# Designing a nanobody against a DUF3168 protein

The target is a DUF3168 domain-containing protein from Actinomycetes. The site of interest spans a helix near its N-terminus, the loop that follows, and a patch formed by a second helix and the C-terminus.

Target sequence: MLAEFRTTIAGALSTVEGVNGYAYRPATPRPGDAWPLLGSLERSEGVSFYVTWRVLIFLPQDERAASDWIDANYEAVVDALEPVGFVDRIEPVALNASGSDQLALQILMRGE

Starting nanobody: EVQLVESGGGLVQPGGSLTLSCAASGFIFSLTMMAWYRQAPGKKRELVAGIFPRGSTRYMDSVKGRFTISRDNAKNSVYLQMNSLRAEDTAVYYCAAFIMQGDKVNTYWGQGTLVTVSS

This is the structural model for those sequences.
């Protein structure tokens, strides 16, 4: 279930021009590389869990180029993910890897 | 190597039905999520339905209750049963496979099959 959703999210992301979906974070991400992270497993009212995902897209590391990328592409990314799950929020974030901050776009979404 | 061949498109009147088929080869079909997308003139390609390796399904809202995706792992084939067709369903329909190569998930496409719904 989680592995299938991970692959589905990555595949849907790969349908967007300029976006390459990965099941897991690439070792050396390039602008447009995107991957899901498990956010949480949350119990709703009832007996089942629902899953939240943090979908990350590596941005150009120049602030202006990152803003331009988001302006050009965020609607296409959200549209590609809508049939897979519910998109709750889209926001720029800094990833801290190897002691440096890297610009990324985070999409918070629920599966199912 | 990876091949997806769609068939079953054609001209149909509103309210009619069609079954699309996609024959797949060149990958482990039983472990692969398959999907149908469509693209109408002047529009972006959009997901219509998806089916997971274990058989669970997803549908865009406008086709729920009218379209059914299914798979036959013995025949390496995926199907889209389209009922109660409307003019807005007119599009080229594409079979897609989400194939993991390393950690990257690549999307492979067939050539498409045209569905025209008109009086």
């Amino acid at each position: 279930m989680l592995a299938e959703f991970r692959t589905t999210i990555a595949g849907a992301l790969s349908t967007v021009e300029g976006v390459n979906g990965y099941a897991y974070r690439p070792a050396t991400p390039r602008p447009g590389d995107a991957w899901p992270l498990l956010g949480s497993l949350e119990r709703s009212e009832g007996v089942s869990f629902y899953v939240t995902w943090r979908v990350l897209i590596f941005l150009p590391q120049d602030e202006r180029a990152a803003s331009d990328w988001i302006d050009a592409n965020y609607e296409a990314v959200v549209d590609a993910l809508e049939p897979v799950g519910f998109v709750d929020r889209i926001e720029p974030v800094a990833l801290n890897a190897s002691g440096s901050d890297q610009l990324a776009l985070q999409i918070l979404m629920r599966g199912e | 190597e990876v091949q997806l061949v769609e068939s079953g498109g054609g001209l149909v009147q509103p309210g009619g039905s069609l079954t699309l088929s996609c024959a797949a080869s060149g990958f482990i079909f039983s472990l692969t999520m398959m999907a149908w997308y469509r693209q109408a003139p002047g529009k972006k390609r959009e997901l219509v339905a998806g089916i997971f390796p274990r058989g669970s399904t997803r549908y865009m809202d406008s086709v729920k209750g009218r379209f059914t995706i299914s798979r036959d792992n013995a025949k390496n084939s995926v199907y889209l049963q389209m009922n109660s067709l409307r003019a807005e369903d007119t599009a080229v329909y594409y079979c897609a496979a989400f194939i993991m190569q390393g950690d990257k998930v690549n999307t492979y496409w067939g050539q498409g099959t045209l569905v025209t719904v008109s009086s």

Residues are numbered sequentially along each chain, not by an antibody scheme, and all mutations are in the nanobody. At the start, its CDR1 and CDR2 loops meet target Glu4, Phe5 and Thr8. CDR3 covers the helix around target Gly11 and forms backbone hydrogen bonds with target Gly21 and Ala23.

All structures and binding changes here are computed predictions, not measurements. Each mutant is compared with the parent, meaning the best design so far.

1. If we introduce R54I+F98R, we see much looser predicted binding. In the parent, Arg54 rests against target Glu4 and Phe98 covers target Gly11. The mutant has no reliable pose, so any explanation is tentative, but a charged arginine may be a poor substitute for a flat ring lying over glycine.

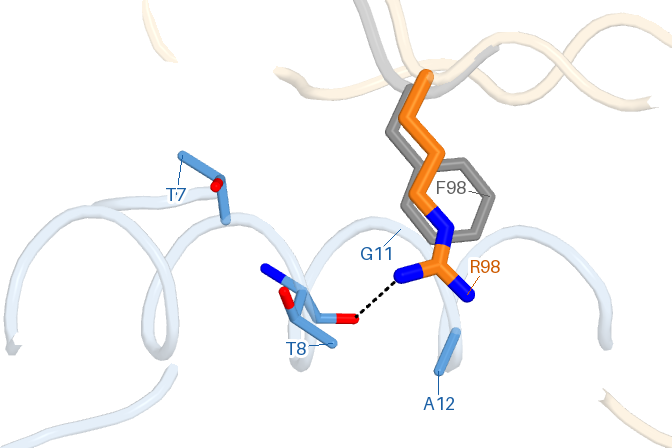
F98R beside target Thr7, Thr8, Gly11 and Ala12, with the old side chain in gray, the new one in orange and target residues in blue. These views use one predicted model apiece and draw its polar contacts as dashes; some don't hold up in repeat predictions, and the text doesn't count them.

2. In the F98N+D103R mutant, predicted recognition of the target is poorer than in the parent. Besides removing the ring over target Gly11, this replaces binder Asp103, which touches target Tyr24 and pairs backbones with target Ala23. The new contacts are uncertain, though asparagine would offer the helix less nonpolar surface.

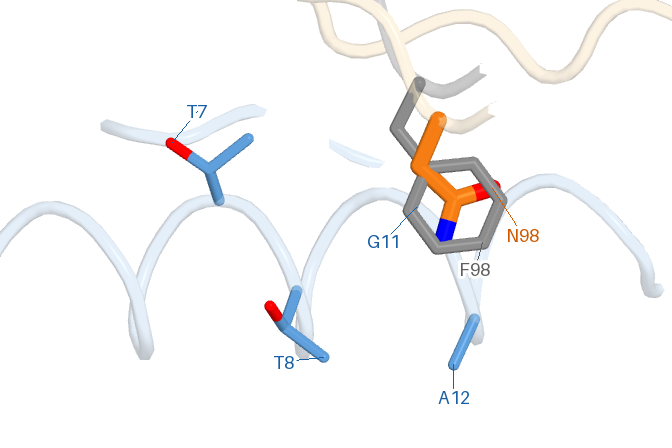
F98N with target Thr7, Thr8, Gly11 and Ala12.

3. As far as binding goes, R54S+V105L is predicted to be very detrimental. The parent's Val105 nestles against target Thr7, Ala10 and Gly11, while its backbone bonds to target Ser14 and Gly21. The mutant cannot be placed with confidence. Leucine may fit that spot badly, but binder Arg54, beside target Glu4, changes too.

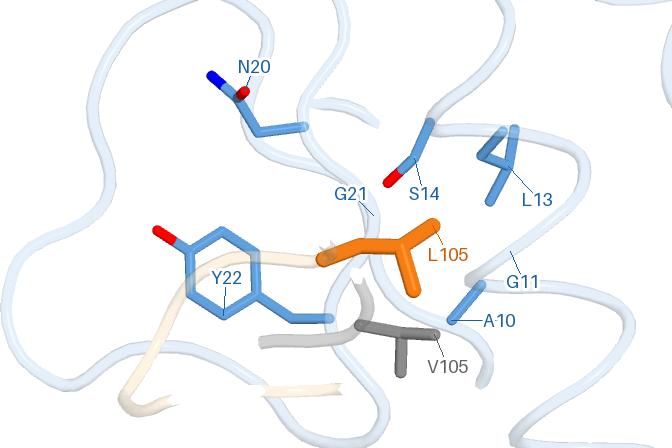
V105L laid onto the parent's pose, near target Ala10, Gly11, Ser14 and Gly21.

4. Next is M33V+R54S, and predicted affinity improves. Binder Ser54 hydrogen-bonds to target Glu4 through both backbone and side chain, where arginine only leaned on it. Binder Val33 just grazes the helix, where methionine sat against target Thr8. The new bonds plausibly outweigh the lighter packing, and this mutant becomes the parent.

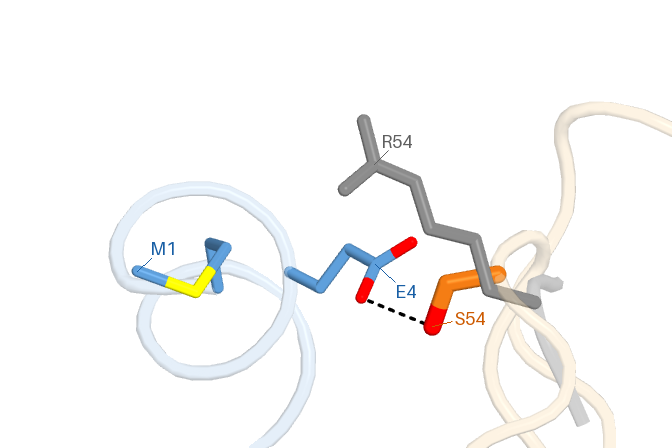
R54S with target Met1 and Glu4.

5. F52W+F98S is likely a setback. In the parent, Phe52 lies against target Glu4, Phe5 and Thr8, and Phe98 against target Thr8 and Gly11. No dependable pose emerges for the mutant. Tryptophan may crowd the first patch, or serine may leave the second uncovered.

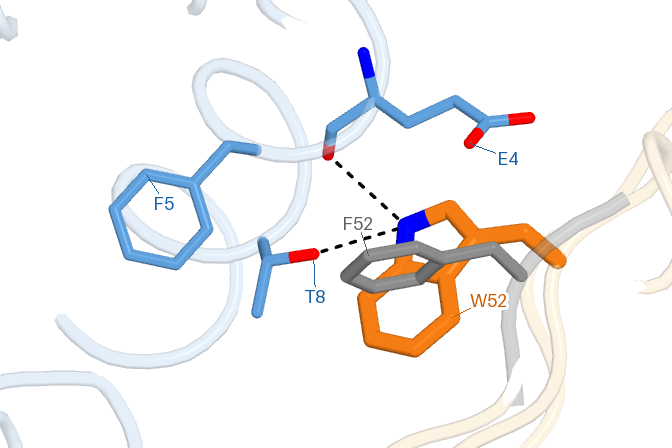
F52W with target Glu4, Phe5 and Thr8.

6. If we introduce F52T+S56R, we see much tighter predicted binding. Binder Thr52 trades the ring's broad contact for a hydrogen bond to target Glu4, which it still touches. Binder Arg56 forms a salt bridge with target Glu112, where serine had no lasting contact. Each gives an acidic residue a suitable partner, so either could drive the gain. Both carry forward.

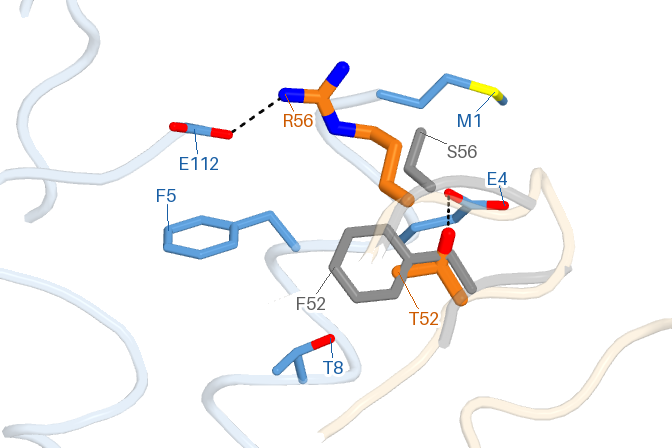
F52T+S56R with target Glu4, Phe5, Thr8 and Glu112.

7. In the T52F+F98Y mutant, modelled recognition is far poorer than in the parent. Restoring binder Phe52 removes its position's hydrogen bond to target Glu4, a plausible part of the cost. Binder Tyr98 keeps target Thr8 and Gly11 but loses Ala12, and binder Val33 slips off target Thr7.

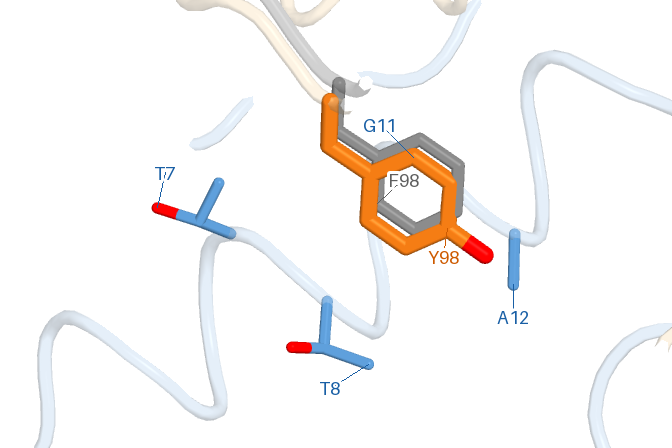
F98Y with target Thr7, Thr8, Gly11 and Ala12.

8. For binding the target, P53W+V105I is predicted to be detrimental. Binder Trp53 adds target Ala3 and Thr7 to proline's contact with Glu4, and hydrogen-bonds to that glutamate. Binder Ile105 keeps valine's contacts and adds target Ala23. Elsewhere, binder Lys44 loses a salt bridge with target Asp79 and binder Met100 leaves target Ala23, suggesting that the extra bulk shifts the nanobody.

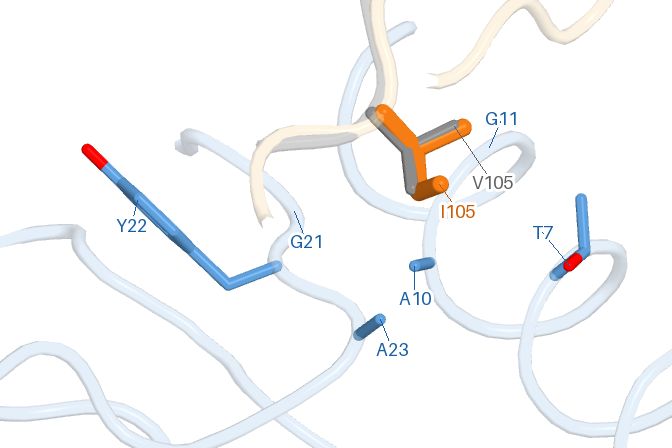
V105I with target Thr7, Ala10, Gly11 and Ala23.

9. With T52N+F98S, predicted affinity worsens sharply. Binder Asn52 still touches target Glu4 but lacks threonine's hydrogen bond, so polarity alone seems insufficient to make that bond. Binder Ser98 scarcely reaches target Gly11, where phenylalanine spanned target Thr8, Gly11 and Ala12. Both losses may contribute.

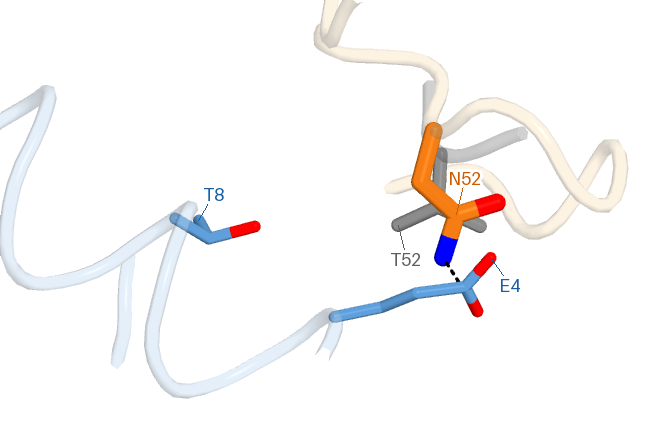
T52N with target Glu4 and Thr8.

10. K104M+V105L is likely a major setback. The parent's Lys104 lies along target Asn20 and Tyr22, while its Val105 sits between the target's helix and loop. As with the earlier mutant carrying V105L, there is no trustworthy pose. That casts suspicion on leucine without isolating it.

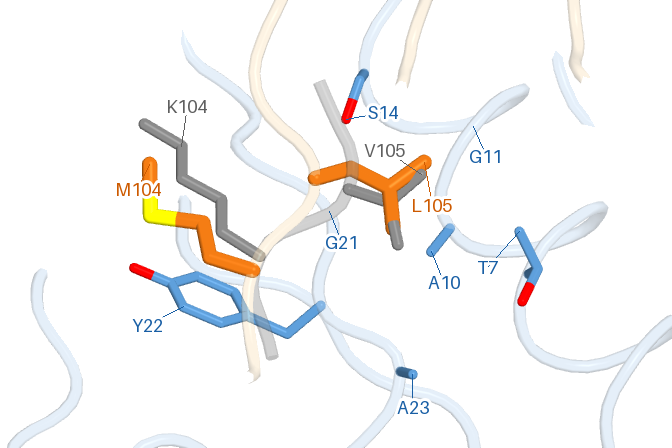
K104M+V105L with target Thr7, Ala10, Gly11, Gly21 and Tyr22.

11. If we introduce V33R+F98S, we expect much looser binding. Binder Arg33 touches target Thr8 in place of valine's contact with Thr7, and binder Ser98 again only brushes target Gly11. Binder Arg58 also loses its hydrogen bond to the backbone of target Val84. A long side chain nearby apparently cannot replace the missing ring.

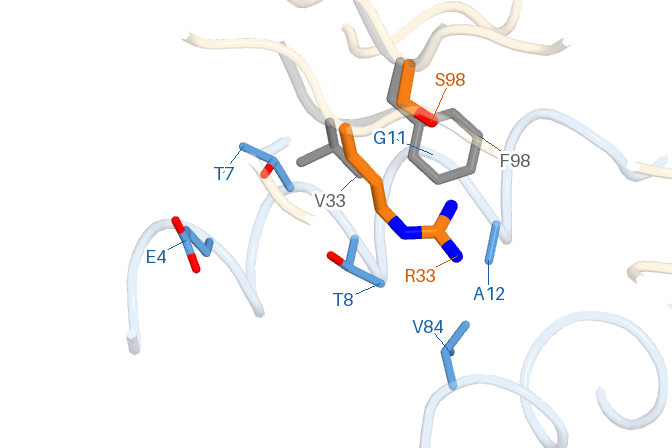
V33R+F98S with target Thr7, Thr8, Gly11 and Val84.

12. In the F98Y+D103W mutant, computed recognition falls below the parent's. Binder Tyr98 gains target Thr7 but again gives up Ala12. Binder Trp103 keeps the backbone bond to target Ala23 and the contact with Tyr24, and adds target Arg25. Tyrosine's hydroxyl may displace the ring, though the contacts do not clearly explain the decline.

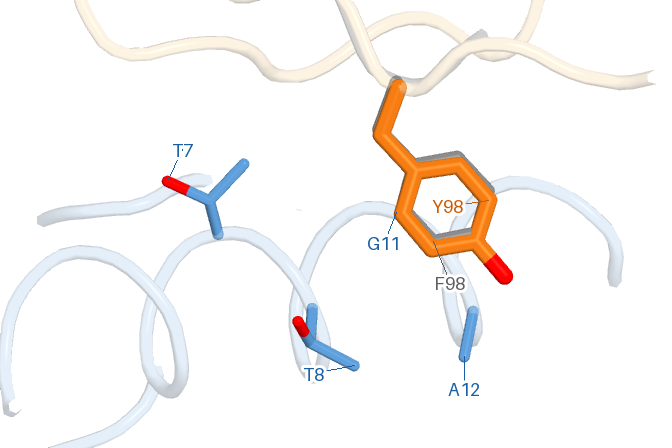
F98Y beside target Thr7, Thr8, Gly11 and Ala12.

13. As far as binding goes, R58F+T107V is predicted to be beneficial. Binder Phe58 lies against target Thr8, Pro83 and Val84, giving up arginine's contact with target Phe5 and its hydrogen bond to Val84. Binder Val107 swaps a hydrogen bond to target Gly11 for packing, and keeps target Thr15. Nonpolar contact seems to suit at least one of these spots. Elsewhere, binder Arg56 and Met60 gain target Phe5 and Pro83 respectively, although binder Lys44 loses its salt bridge and binder Asp61 nears the like-charged target Glu82. This is the new parent.

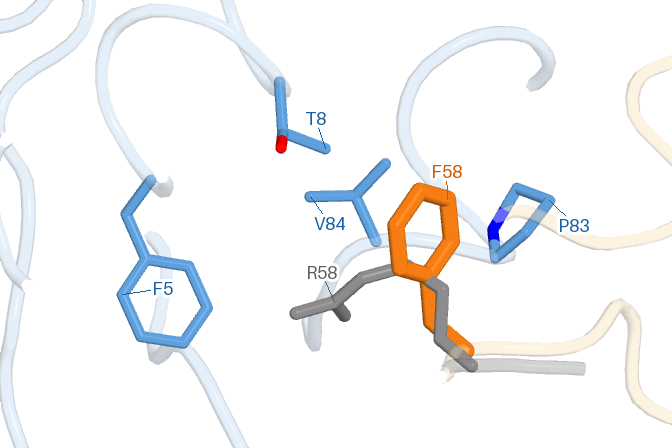
R58F with target Phe5, Thr8, Pro83 and Val84.

14. Next is K104W+V105Q, and predicted affinity drops steeply. Binder Trp104 retains lysine's partners. Binder Gln105 keeps the backbone bonds but loses target Gly11, perhaps because a long polar side chain cannot tuck in like valine. Binder Val33 also leaves target Thr7, and binder Asp103 moves from target Tyr24 to Tyr22.

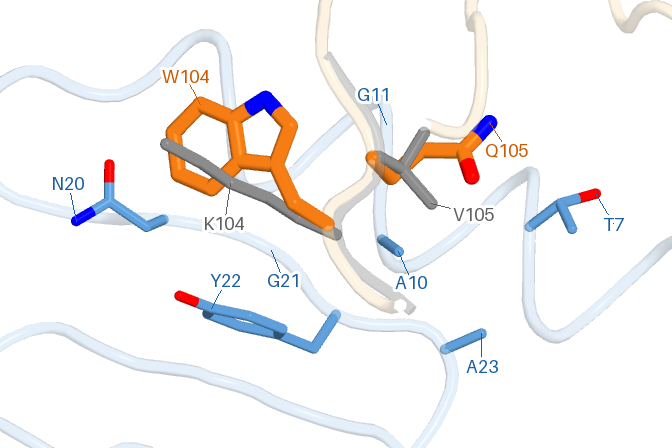
K104W+V105Q with target Thr7, Ala10, Gly11, Asn20 and Tyr22.

15. F58H+K104S is likely a step back. Binder His58, smaller and more polar than phenylalanine, only skims target Phe5, Thr8, Pro83 and Val84. Binder Ser104 keeps target Tyr22 but not Asn20. Binder Arg56 and Met100 also lose packing contacts, so a thinner interface may be the cause.

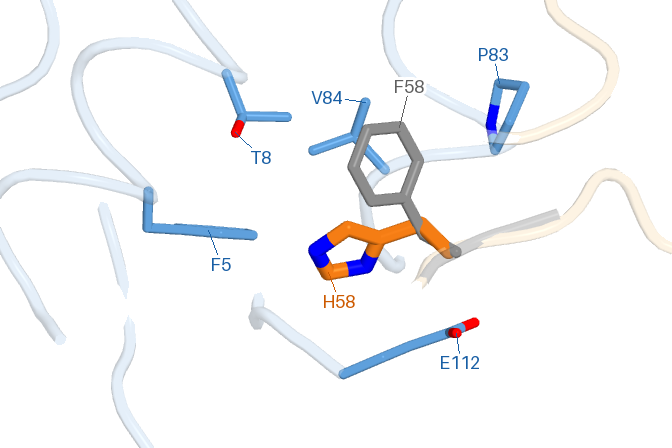
F58H with target Phe5, Thr8, Pro83 and Val84.

16. If we introduce F58Y+F98E, modelled binding becomes much looser. Binder Tyr58 keeps target Thr8 and Val84 but loses Pro83. Binder Glu98 touches only target Gly11, whereas the parent's ring also covers target Thr7, Thr8 and Ala12. Burying a carboxylate there without a positive partner is probably costly.

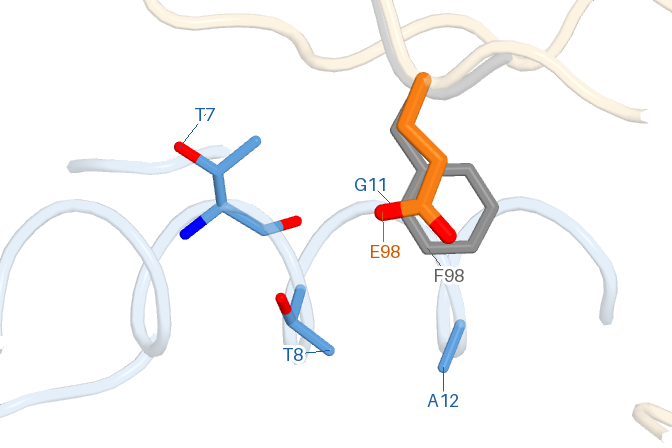
F98E with target Thr7, Thr8, Gly11 and Ala12.

17. In the S54T+D103I mutant, predicted recognition is about equal to the parent's. Binder Thr54 preserves serine's hydrogen bonds to target Glu4 and adds target Met1. Binder Ile103 keeps the backbone bond to target Ala23 and touches target Tyr22 and Pro26 as well as Tyr24, while binder Arg56 loses target Phe5. The preserved bonds may explain the tolerance, and the parent stays.

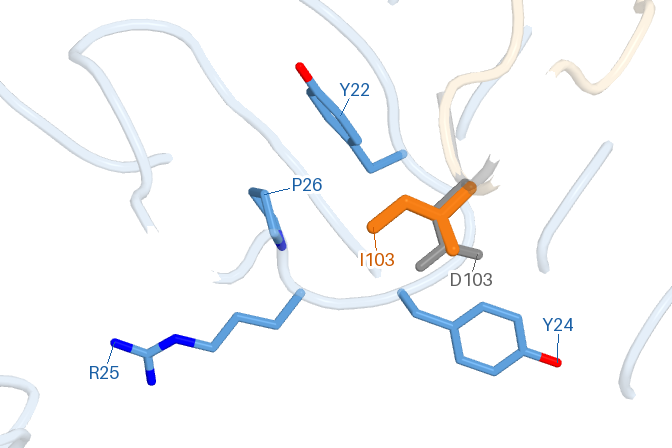
D103I with target Tyr22, Tyr24, Arg25 and Pro26.

18. For binding the target, F58L+M100E is predicted to be roughly neutral. Binder Leu58 loses target Thr8 but still offers a hydrophobic surface to target Pro83 and Val84. Binder Glu100 exchanges methionine's contact with target Ala23 for packing and a hydrogen bond at target Thr7. Gains and losses may cancel, and neither mutation is kept.

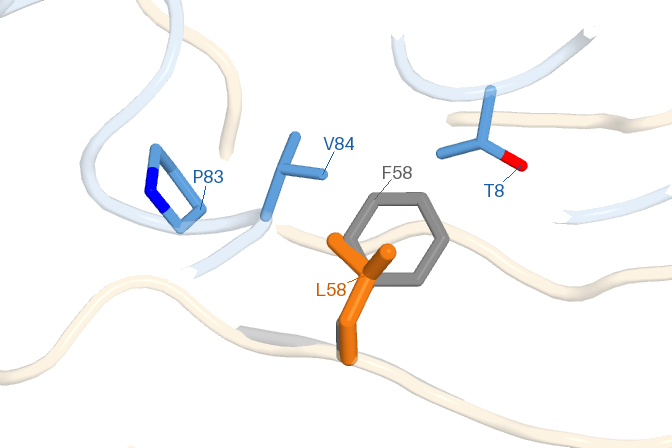
F58L with target Thr8, Pro83 and Val84.

19. With K104R+V105Y, predicted affinity worsens greatly. Binder Arg104 and Tyr105 add hydrogen bonds to target Asn20 and Thr7 respectively, but the tyrosine loses target Gly11 and reaches Ala23 instead. Binder Asp103 loses its backbone bond to that alanine, and binder Met100 and Arg56 lose packing contacts. The large ring may be prying CDR3 from the target loop.

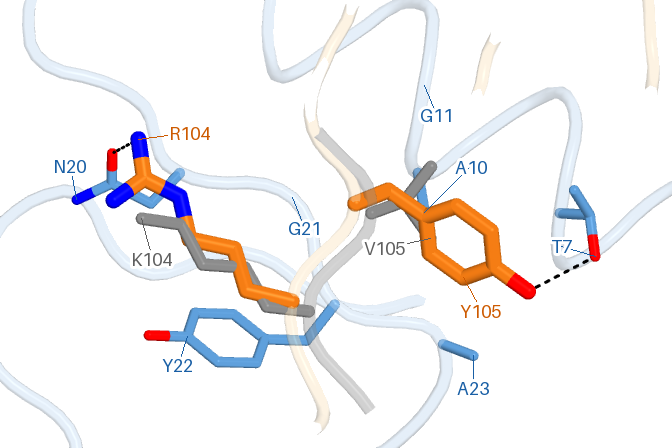
K104R+V105Y with target Thr7, Gly11, Asn20 and Ala23.

The best design is mutant 13, which carries M33V+F52T+R54S+S56R+R58F+T107V. It is predicted to bind far better than the starting nanobody, with a confidently modelled interface.

Final nanobody: EVQLVESGGGLVQPGGSLTLSCAASGFIFSLTVMAWYRQAPGKKRELVAGITPSGRTFYMDSVKGRFTISRDNAKNSVYLQMNSLRAEDTAVYYCAAFIMQGDKVNVYWGQGTLVTVSS

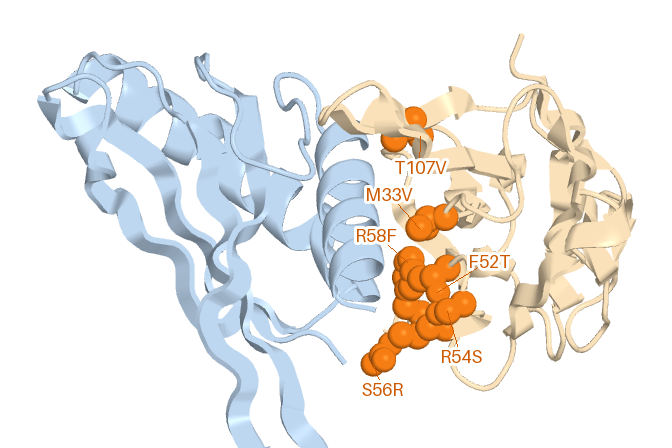
The final complex, with the target in pale blue, the nanobody in pale orange and side chains that differ from the start as orange spheres.

What does this target want from a binder? Around target Glu4, the predictions favor small hydroxyl side chains: threonine at binder position 52, and serine or threonine at 54. They also favor binder Arg56 near target Glu112, a contact that starts as a salt bridge and becomes a hydrogen bond to the target backbone in the final design. Target Pro83 and Val84 appear to suit phenylalanine or leucine at binder position 58.

Over the helix around target Gly11, the predictions favor close nonpolar packing from binder Phe98, Val105 and Val107, with framework Tyr37 and Trp109 against target Thr15. The backbones of binder residues 103 and 105 should stay paired with target Ala23 and Gly21, though the side chain at 103 has some freedom.

Because mutations come in pairs, these individual preferences are inferences. Still, every mutant that replaces binder Phe98 or Val105 fares worse. The predictions argue against charged or polar residues at 98, anything larger than valine at 105, and bulk that adds local contacts while disturbing others.